Target, a PAS domain-containing protein: MIKNIQEYYRCILDNLTGGLVSVDLNGKVVYLNPMAGKILRLEADTCCTEMQYEKAFEAFPALKDVIRETIETGKCVRRAEISIMHANTPLVIGYSTMLVKNHEGTELGVTVIFQDISFVNKK

Starting binder, a 116-residue nanobody (VHH): QVQLVESGGGLVRTGGSLRLSCAASGSSFSSLPRKWYRQAPGLQREWIATIISDGSAEYASSVEGRFTGSRENEETVYLYLNNLEPEDTAVYYCEVFVFSERRSYWGQGTQVTVSS

Structure prediction before any mutation:
């Protein structure tokens, strides 16, 4: 039985099959779901919440740049791709960006959803 | 409308220290993060520190433990550079992003040169 709708929303995000990271307008990481950690190969005890995104994603310059551009321009992209090299392992990341707004239309932050699509690009 | 001025750069020997300052004028920035970047010749601009409104700071791994940021007041932040190495030679920039304008403001930069 779902007794707290906020807990249910958290569970939805935790069970996504794609990666999700959300950052507020001051650059603080608000949320990073388990799949994002798996795709980025973060160590199991790594906690990025409350960090500045530049620090949290220091090893992933392309993702850091996507976050920065979304915050600075407010322009979102759909179904874009970036290729990165992390720890000598090539990754191809498909991603989309969105703004997080409250009910009054006030911007609260930005979100990047992404997937490892390296197998698709090996054709 | 928003102006940022960095100062405090100079020539120091390896192991030396400097204090950089970033003064903002034009509007209140007390709630906005103040960021430090540096750019060595021929390289891309590199993020090194973010100082948030409560004075706490986060640092790039390349400088953590050696550099310390602090906020003096709403207008002025400092970056203390300790145990400097020749690889720290760069122009150091201060930046603030003003969300209501969707615009980054940068200072002119201050040169730090670390000699062997």

Numbering runs sequentially along each chain and follows no antibody scheme. The site took in three stretches of the target: Leu25 to Lys28, a largely polar run from Glu50 to Glu58, and Arg68 to Gly74, with Glu107 nearby. The nanobody's CDR1 started out against Asn26 and Glu54, its CDR2 and neighboring framework lay along the polar run, and its CDR3 covered Leu25, Glu107 and the helix around Glu72.

All structures and binding outcomes here were predicted by computation, and none came from an assay. Each round edited the baseline, meaning the best design up to that point.

## Round 1: Ser104 to Phe

The Ser104 to Phe variant was compared with the starting design, and its predicted binding was about equivalent. This CDR3 serine had hydrogen bonded to the target's Glu72, whereas the ring rested against Arg68 and Glu72. Packing apparently made up for the lost bond and no more, so serine stayed.

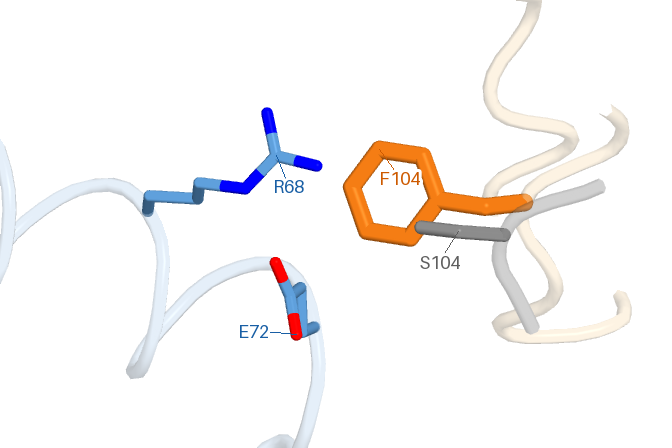
Ser104 to Phe beside Arg68 and Glu72, with the old side chain gray, the new one orange and target residues blue. The close-ups each come from a single predicted structure, whose polar contacts are dashed; the text goes by what most predictions agree on, which may be fewer bonds.

## Round 2: Lys35 to Arg

Lys35 to Arg was evaluated for its effect on binding, and the prediction was favorable. The CDR1 lysine had made a salt bridge to the target's Glu54. Arginine kept the bridge, packed against that glutamate, and added hydrogen bonds to Gln52 and the Asn26 backbone. Its broad guanidinium group can serve several partners at once, which probably helped tie two stretches of the site together. Arg35 joined the baseline.

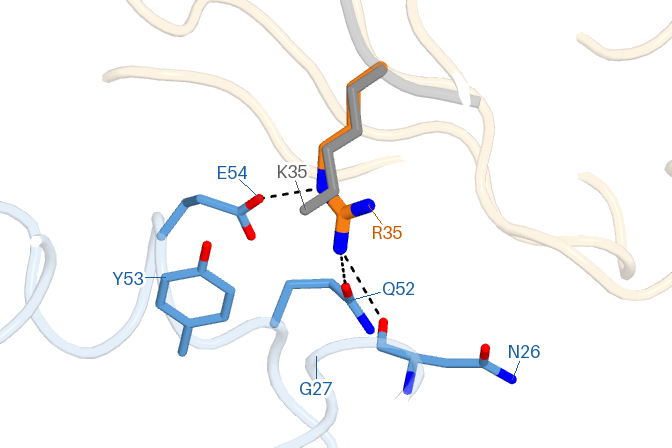
Lys35 to Arg among target residues Asn26, Gln52 and Glu54.

## Round 3: Ser104 to Phe

With Ser104 to Phe on the Arg35 baseline, modelled recognition of the target was again about unchanged. Here serine only grazed the target's Glu72, while phenylalanine lay against Arg68 and Glu72. Arg68 also gained a hydrogen bond from the binder's Tyr37 and a salt bridge from its Glu95. The extra contacts brought no clear benefit, and the edit was dropped.

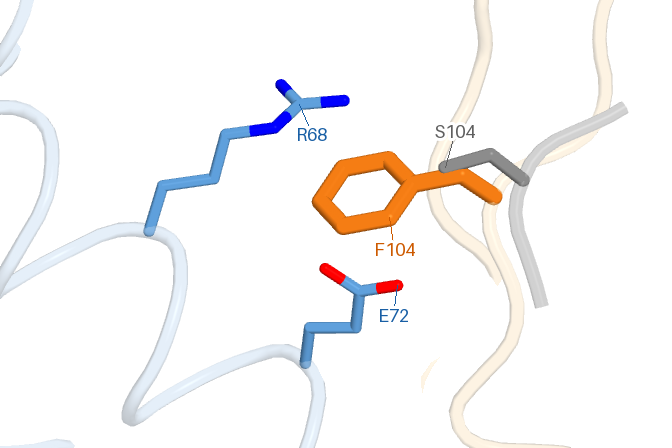
Ser104 to Phe next to the target's Arg68 and Glu72.

## Round 4: Arg102 to Gln

Set against the baseline, the Arg102 to Gln variant was predicted to bind far worse. From CDR3, arginine had hydrogen bonded to the target's Ile71 backbone, touched Thr73 and paired with Glu107. Glutamine is shorter and uncharged, so lost reach and charge are plausible causes, but the variant could not be placed reliably on the target. Arginine was retained.

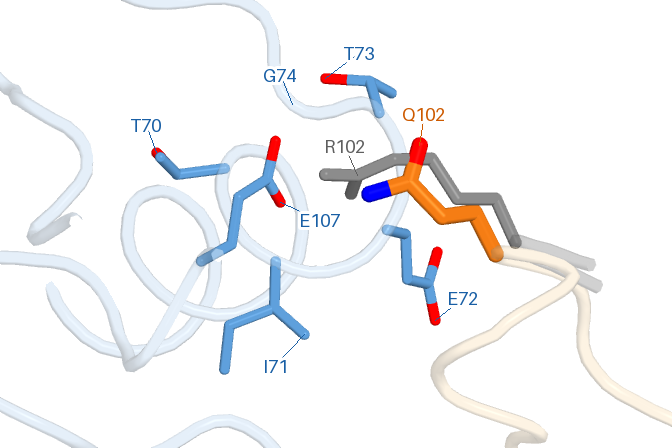
Arg102 to Gln, laid onto the earlier design's pose, near target residues Ile71, Thr73 and Glu107.

## Round 5: Phe99 to Lys

For Phe99 to Lys, the computed effect on binding was favorable. The CDR3 phenylalanine had contacted the target's Leu25 and Glu107, and lysine kept only Leu25. Elsewhere, the binder's Ser31 gained a backbone hydrogen bond to Asn26, and its Arg102 settled against Glu72. A flexible, positive side chain may suit this acidic neighborhood, although it formed no salt bridge. Lys99 was carried forward.

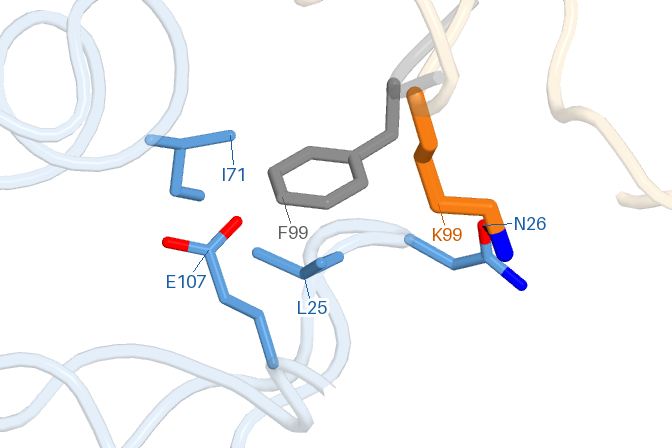
Phe99 to Lys with the target's Leu25, Asn26, Ile71 and Glu107.

## Round 6: Arg35 to Ile

In the Arg35 to Ile variant, predicted recognition was far poorer than in the baseline. Isoleucine hardly reached the target's Glu54, and the salt bridge and the hydrogen bonds to Asn26 and Gln52 disappeared, as did the bond from the binder's Ser31. A short hydrocarbon presumably had nothing to offer these polar partners. Arg35 stayed.

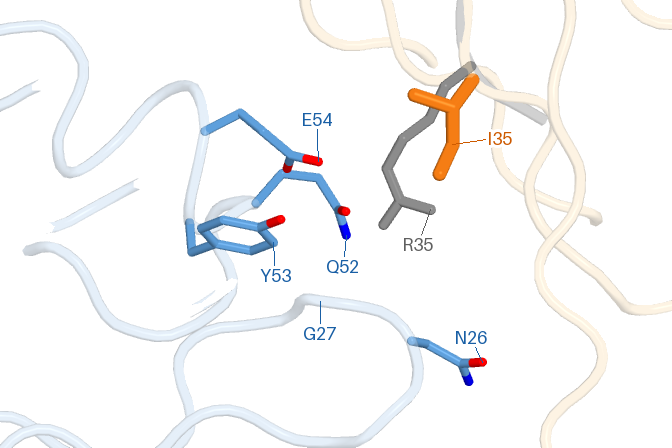
Arg35 to Ile facing target residues Asn26, Gln52 and Glu54.

## Round 7: Arg102 to Phe

The Arg102 to Phe variant was weighed against the baseline, and its modelled binding was far worse. The ring touched the target's Leu25, Thr73, Gly74, Leu99 and Glu107, but could supply neither the hydrogen bond to Ile71 nor the salt bridge to Glu107. Broad packing seemed a poor substitute for those polar links, and the edit was rejected.

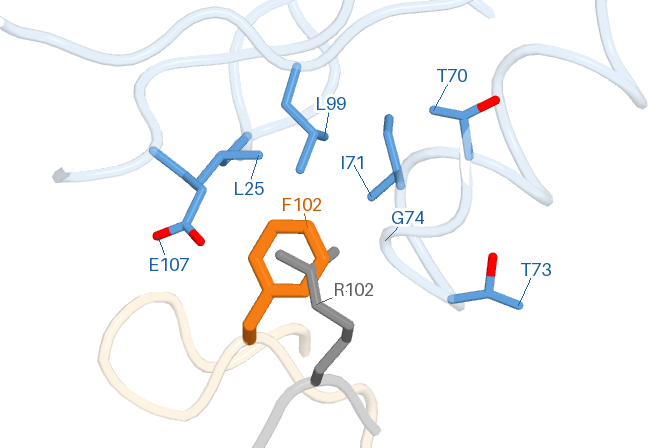
Arg102 to Phe amid the target's Leu25, Thr73, Gly74, Leu99 and Glu107.

## Round 8: Pro33 to Ala

Pro33 to Ala was assessed, and the predicted effect on binding was unfavorable. The CDR1 proline had sat against the target's Asn26, which alanine only brushed. Removing the ring probably cost some packing and may have loosened the loop. Proline was kept.

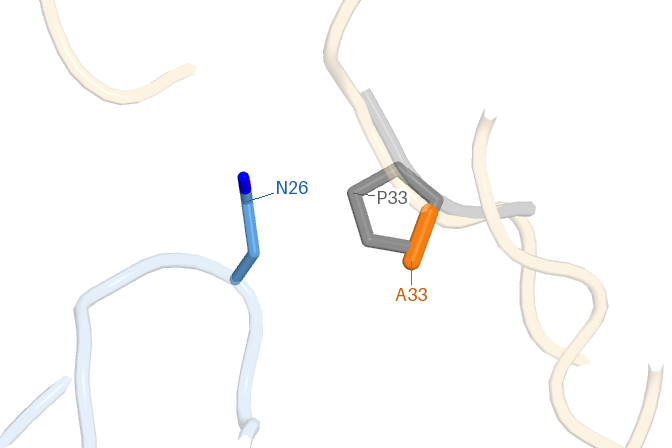
Pro33 to Ala beside the target's Asn26.

## Round 9: Arg102 to Ile

With Arg102 to Ile, computed recognition fell far below the baseline. Arginine's contacts from Ile71 to Gly74 on the target vanished, and its salt bridge gave way to a faint touch on Glu107. The binder's Phe97 traded Glu72 for Leu25, its Glu58 left Met51, and its Ser31 lost the bond to Asn26. This suggested that Arg102, which stayed, helped position the wider interface.

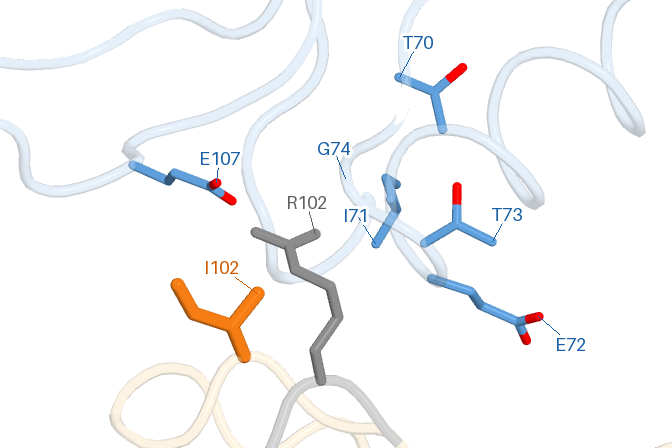
Arg102 to Ile near target residues Thr70 to Gly74 and Glu107.

## Round 10: Glu95 to Asn

Compared with the baseline, the Glu95 to Asn variant was expected to bind about equally well. The CDR3 glutamate had been close to a like charge, the target's Glu72. Asparagine removed that pairing but found no lasting contact, and the binder's Ser31 lost its bond to Asn26. These effects may have cancelled or simply been small. Glu95 remained.

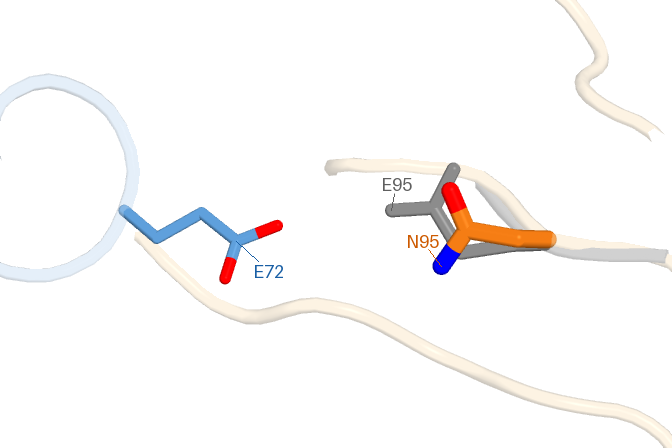
Glu95 to Asn opposite the target's Glu72.

## Round 11: Phe97 to Leu

Phe97 to Leu came out neutral in its predicted effect on binding. At this CDR3 position, leucine covered the target's Ile71 and Glu72 as the ring had, and the binder's Ser104 gained a hydrogen bond to Arg68. Hydrophobic bulk seemed sufficient without aromaticity, but the baseline kept phenylalanine.

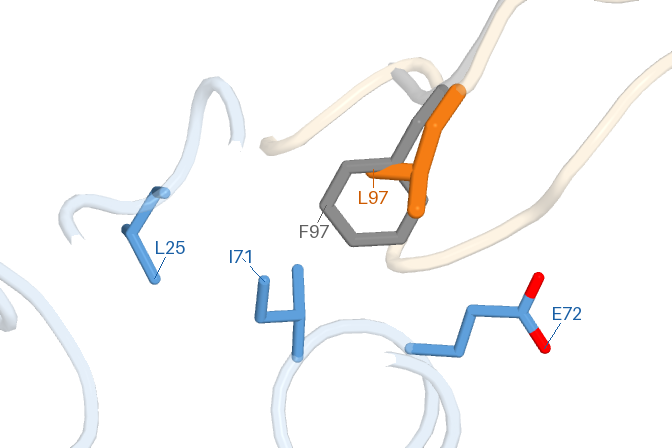
Phe97 to Leu with target residues Leu25, Ile71 and Glu72.

## Round 12: Ser104 to Ala

In the Ser104 to Ala variant, modelled recognition roughly equalled the baseline's. Serine's hydrogen bond to the target's Glu72 was replaced by a marginal contact. Together with the phenylalanine rounds, this implied that the bond contributed little. The edit was not adopted.

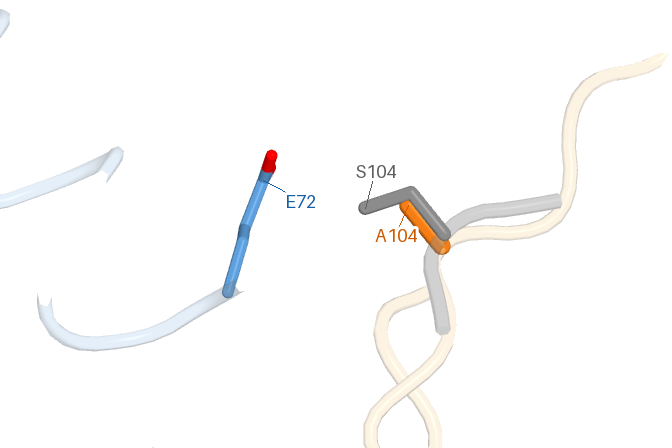
Ser104 to Ala beside the target's Glu72.

## Round 13: Lys99 to Tyr

The Lys99 to Tyr variant was judged against the baseline, and its predicted binding was worse. Tyrosine still leaned on the target's Leu25, but the binder's Ser31 lost its bond to Asn26 and its Arg102 came off Glu72, reversing the gains of round 5. Both aromatics had now trailed lysine, perhaps through the way they seated the loops. Lysine stayed.

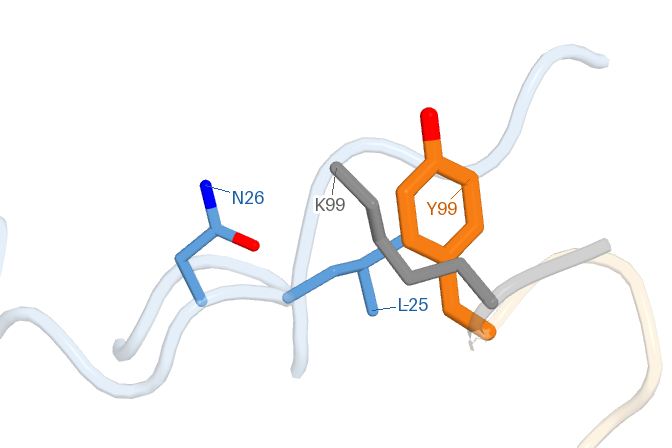
Lys99 to Tyr near target residues Leu25 and Asn26.

## Round 14: Pro33 to Ile

For Pro33 to Ile, the binding prediction was unfavorable. Isoleucine met the target's Asn26 as proline had, but the nearby backbone bond from the binder's Ser31 was lost. Contact alone was apparently insufficient, pointing to a role for proline in shaping CDR1. The edit was discarded.

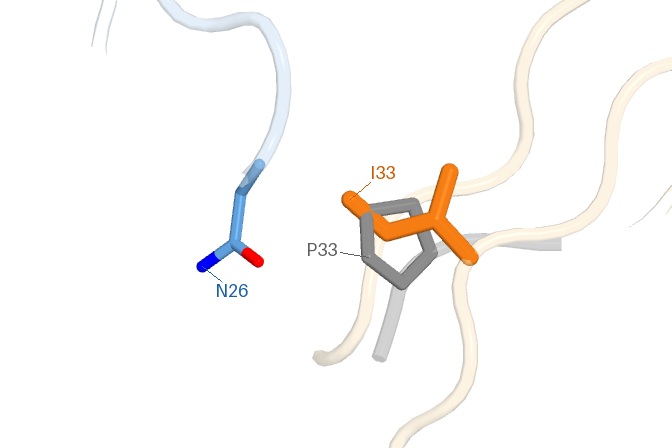
Pro33 to Ile next to the target's Asn26.

## Round 15: Ile52 to Asn

With Ile52 to Asn, predicted recognition improved over the baseline. The CDR2 isoleucine had merely rested against the target's Gln52, whereas asparagine hydrogen bonded to it. Amides can both donate and accept hydrogen bonds, which likely made asparagine the better partner for glutamine. Asn52 entered the baseline.

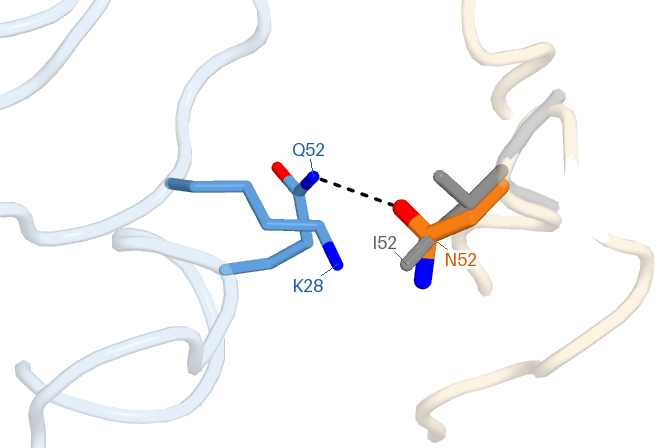
Ile52 to Asn with the target's Lys28 and Gln52.

## Round 16: Pro33 to Lys

Relative to the baseline, the Pro33 to Lys variant was computed to bind far worse. Proline had fitted against the target's Asn26, but no dependable arrangement emerged with lysine, so contacts could not explain the drop. Losing proline's rigidity while adding a long, charged chain is one possible cause. Pro33 remained.

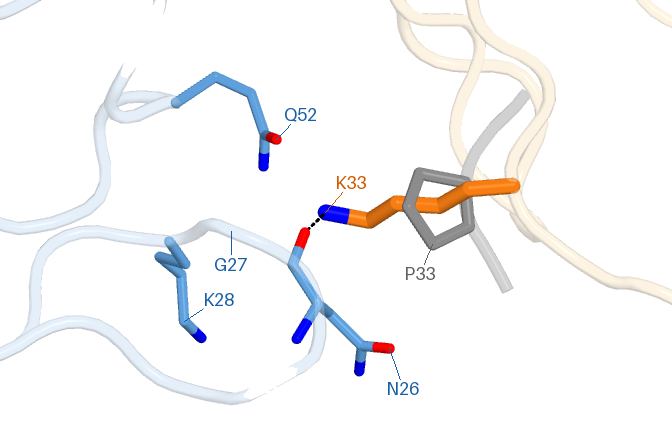
Pro33 to Lys with target residues Asn26, Gly27, Lys28 and Gln52.

## Round 17: Glu95 to Arg

Glu95 to Arg was evaluated, and the predicted effect on binding was strongly unfavorable. Arginine turned the like-charge pairing with the target's Glu72 into a salt bridge. However, the binder's Ser31 and Asn52 lost their hydrogen bonds to Asn26 and Gln52, and its Arg35 no longer packed against Glu54. The larger side chain may have shifted the binder at the expense of those contacts. Glu95 was kept.

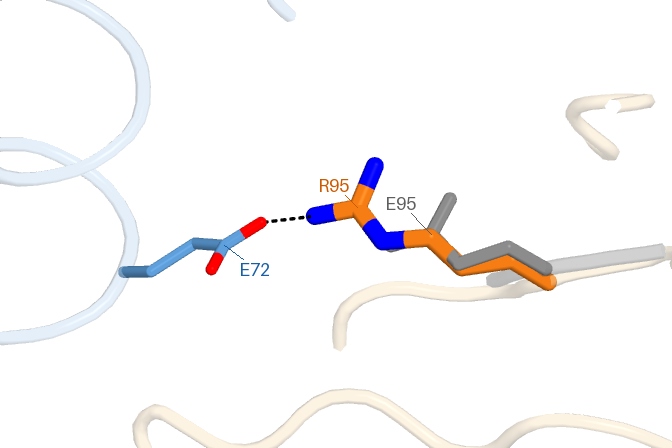
Glu95 to Arg facing the target's Glu72.

## The final design

The best design combined Lys35 to Arg, Phe99 to Lys and Ile52 to Asn. It was predicted to bind far better than the start, with a confidently modelled interface.

Final sequence: QVQLVESGGGLVRTGGSLRLSCAASGSSFSSLPRRWYRQAPGLQREWIATINSDGSAEYASSVEGRFTGSRENEETVYLYLNNLEPEDTAVYYCEVFVKSERRSYWGQGTQVTVSS

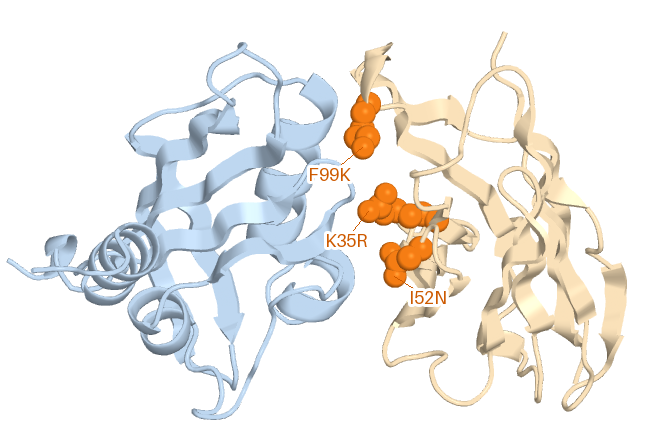
The whole final complex, with the target pale blue, the binder pale orange, and the binder's Arg35, Asn52 and Lys99 side chains as orange spheres.

Against this target, the predictions favored two arginine anchors on the binder. One, at 35, linked the target's Asn26, Gln52 and Glu54, and the other, at 102, spanned the Ile71 backbone and Glu107. Around them, the preferred binder residues were proline at 33, a hydrogen-bonding asparagine at 52, and lysine over an aromatic at 99. Position 97 accepted either hydrophobic residue tried, and 104 tolerated both small and bulky ones.

The predictions argued against trading either anchor for an uncharged side chain, even one that packed widely, and against replacing Pro33. They also disfavored arginine at 95, where a new salt bridge came with losses elsewhere in the interface.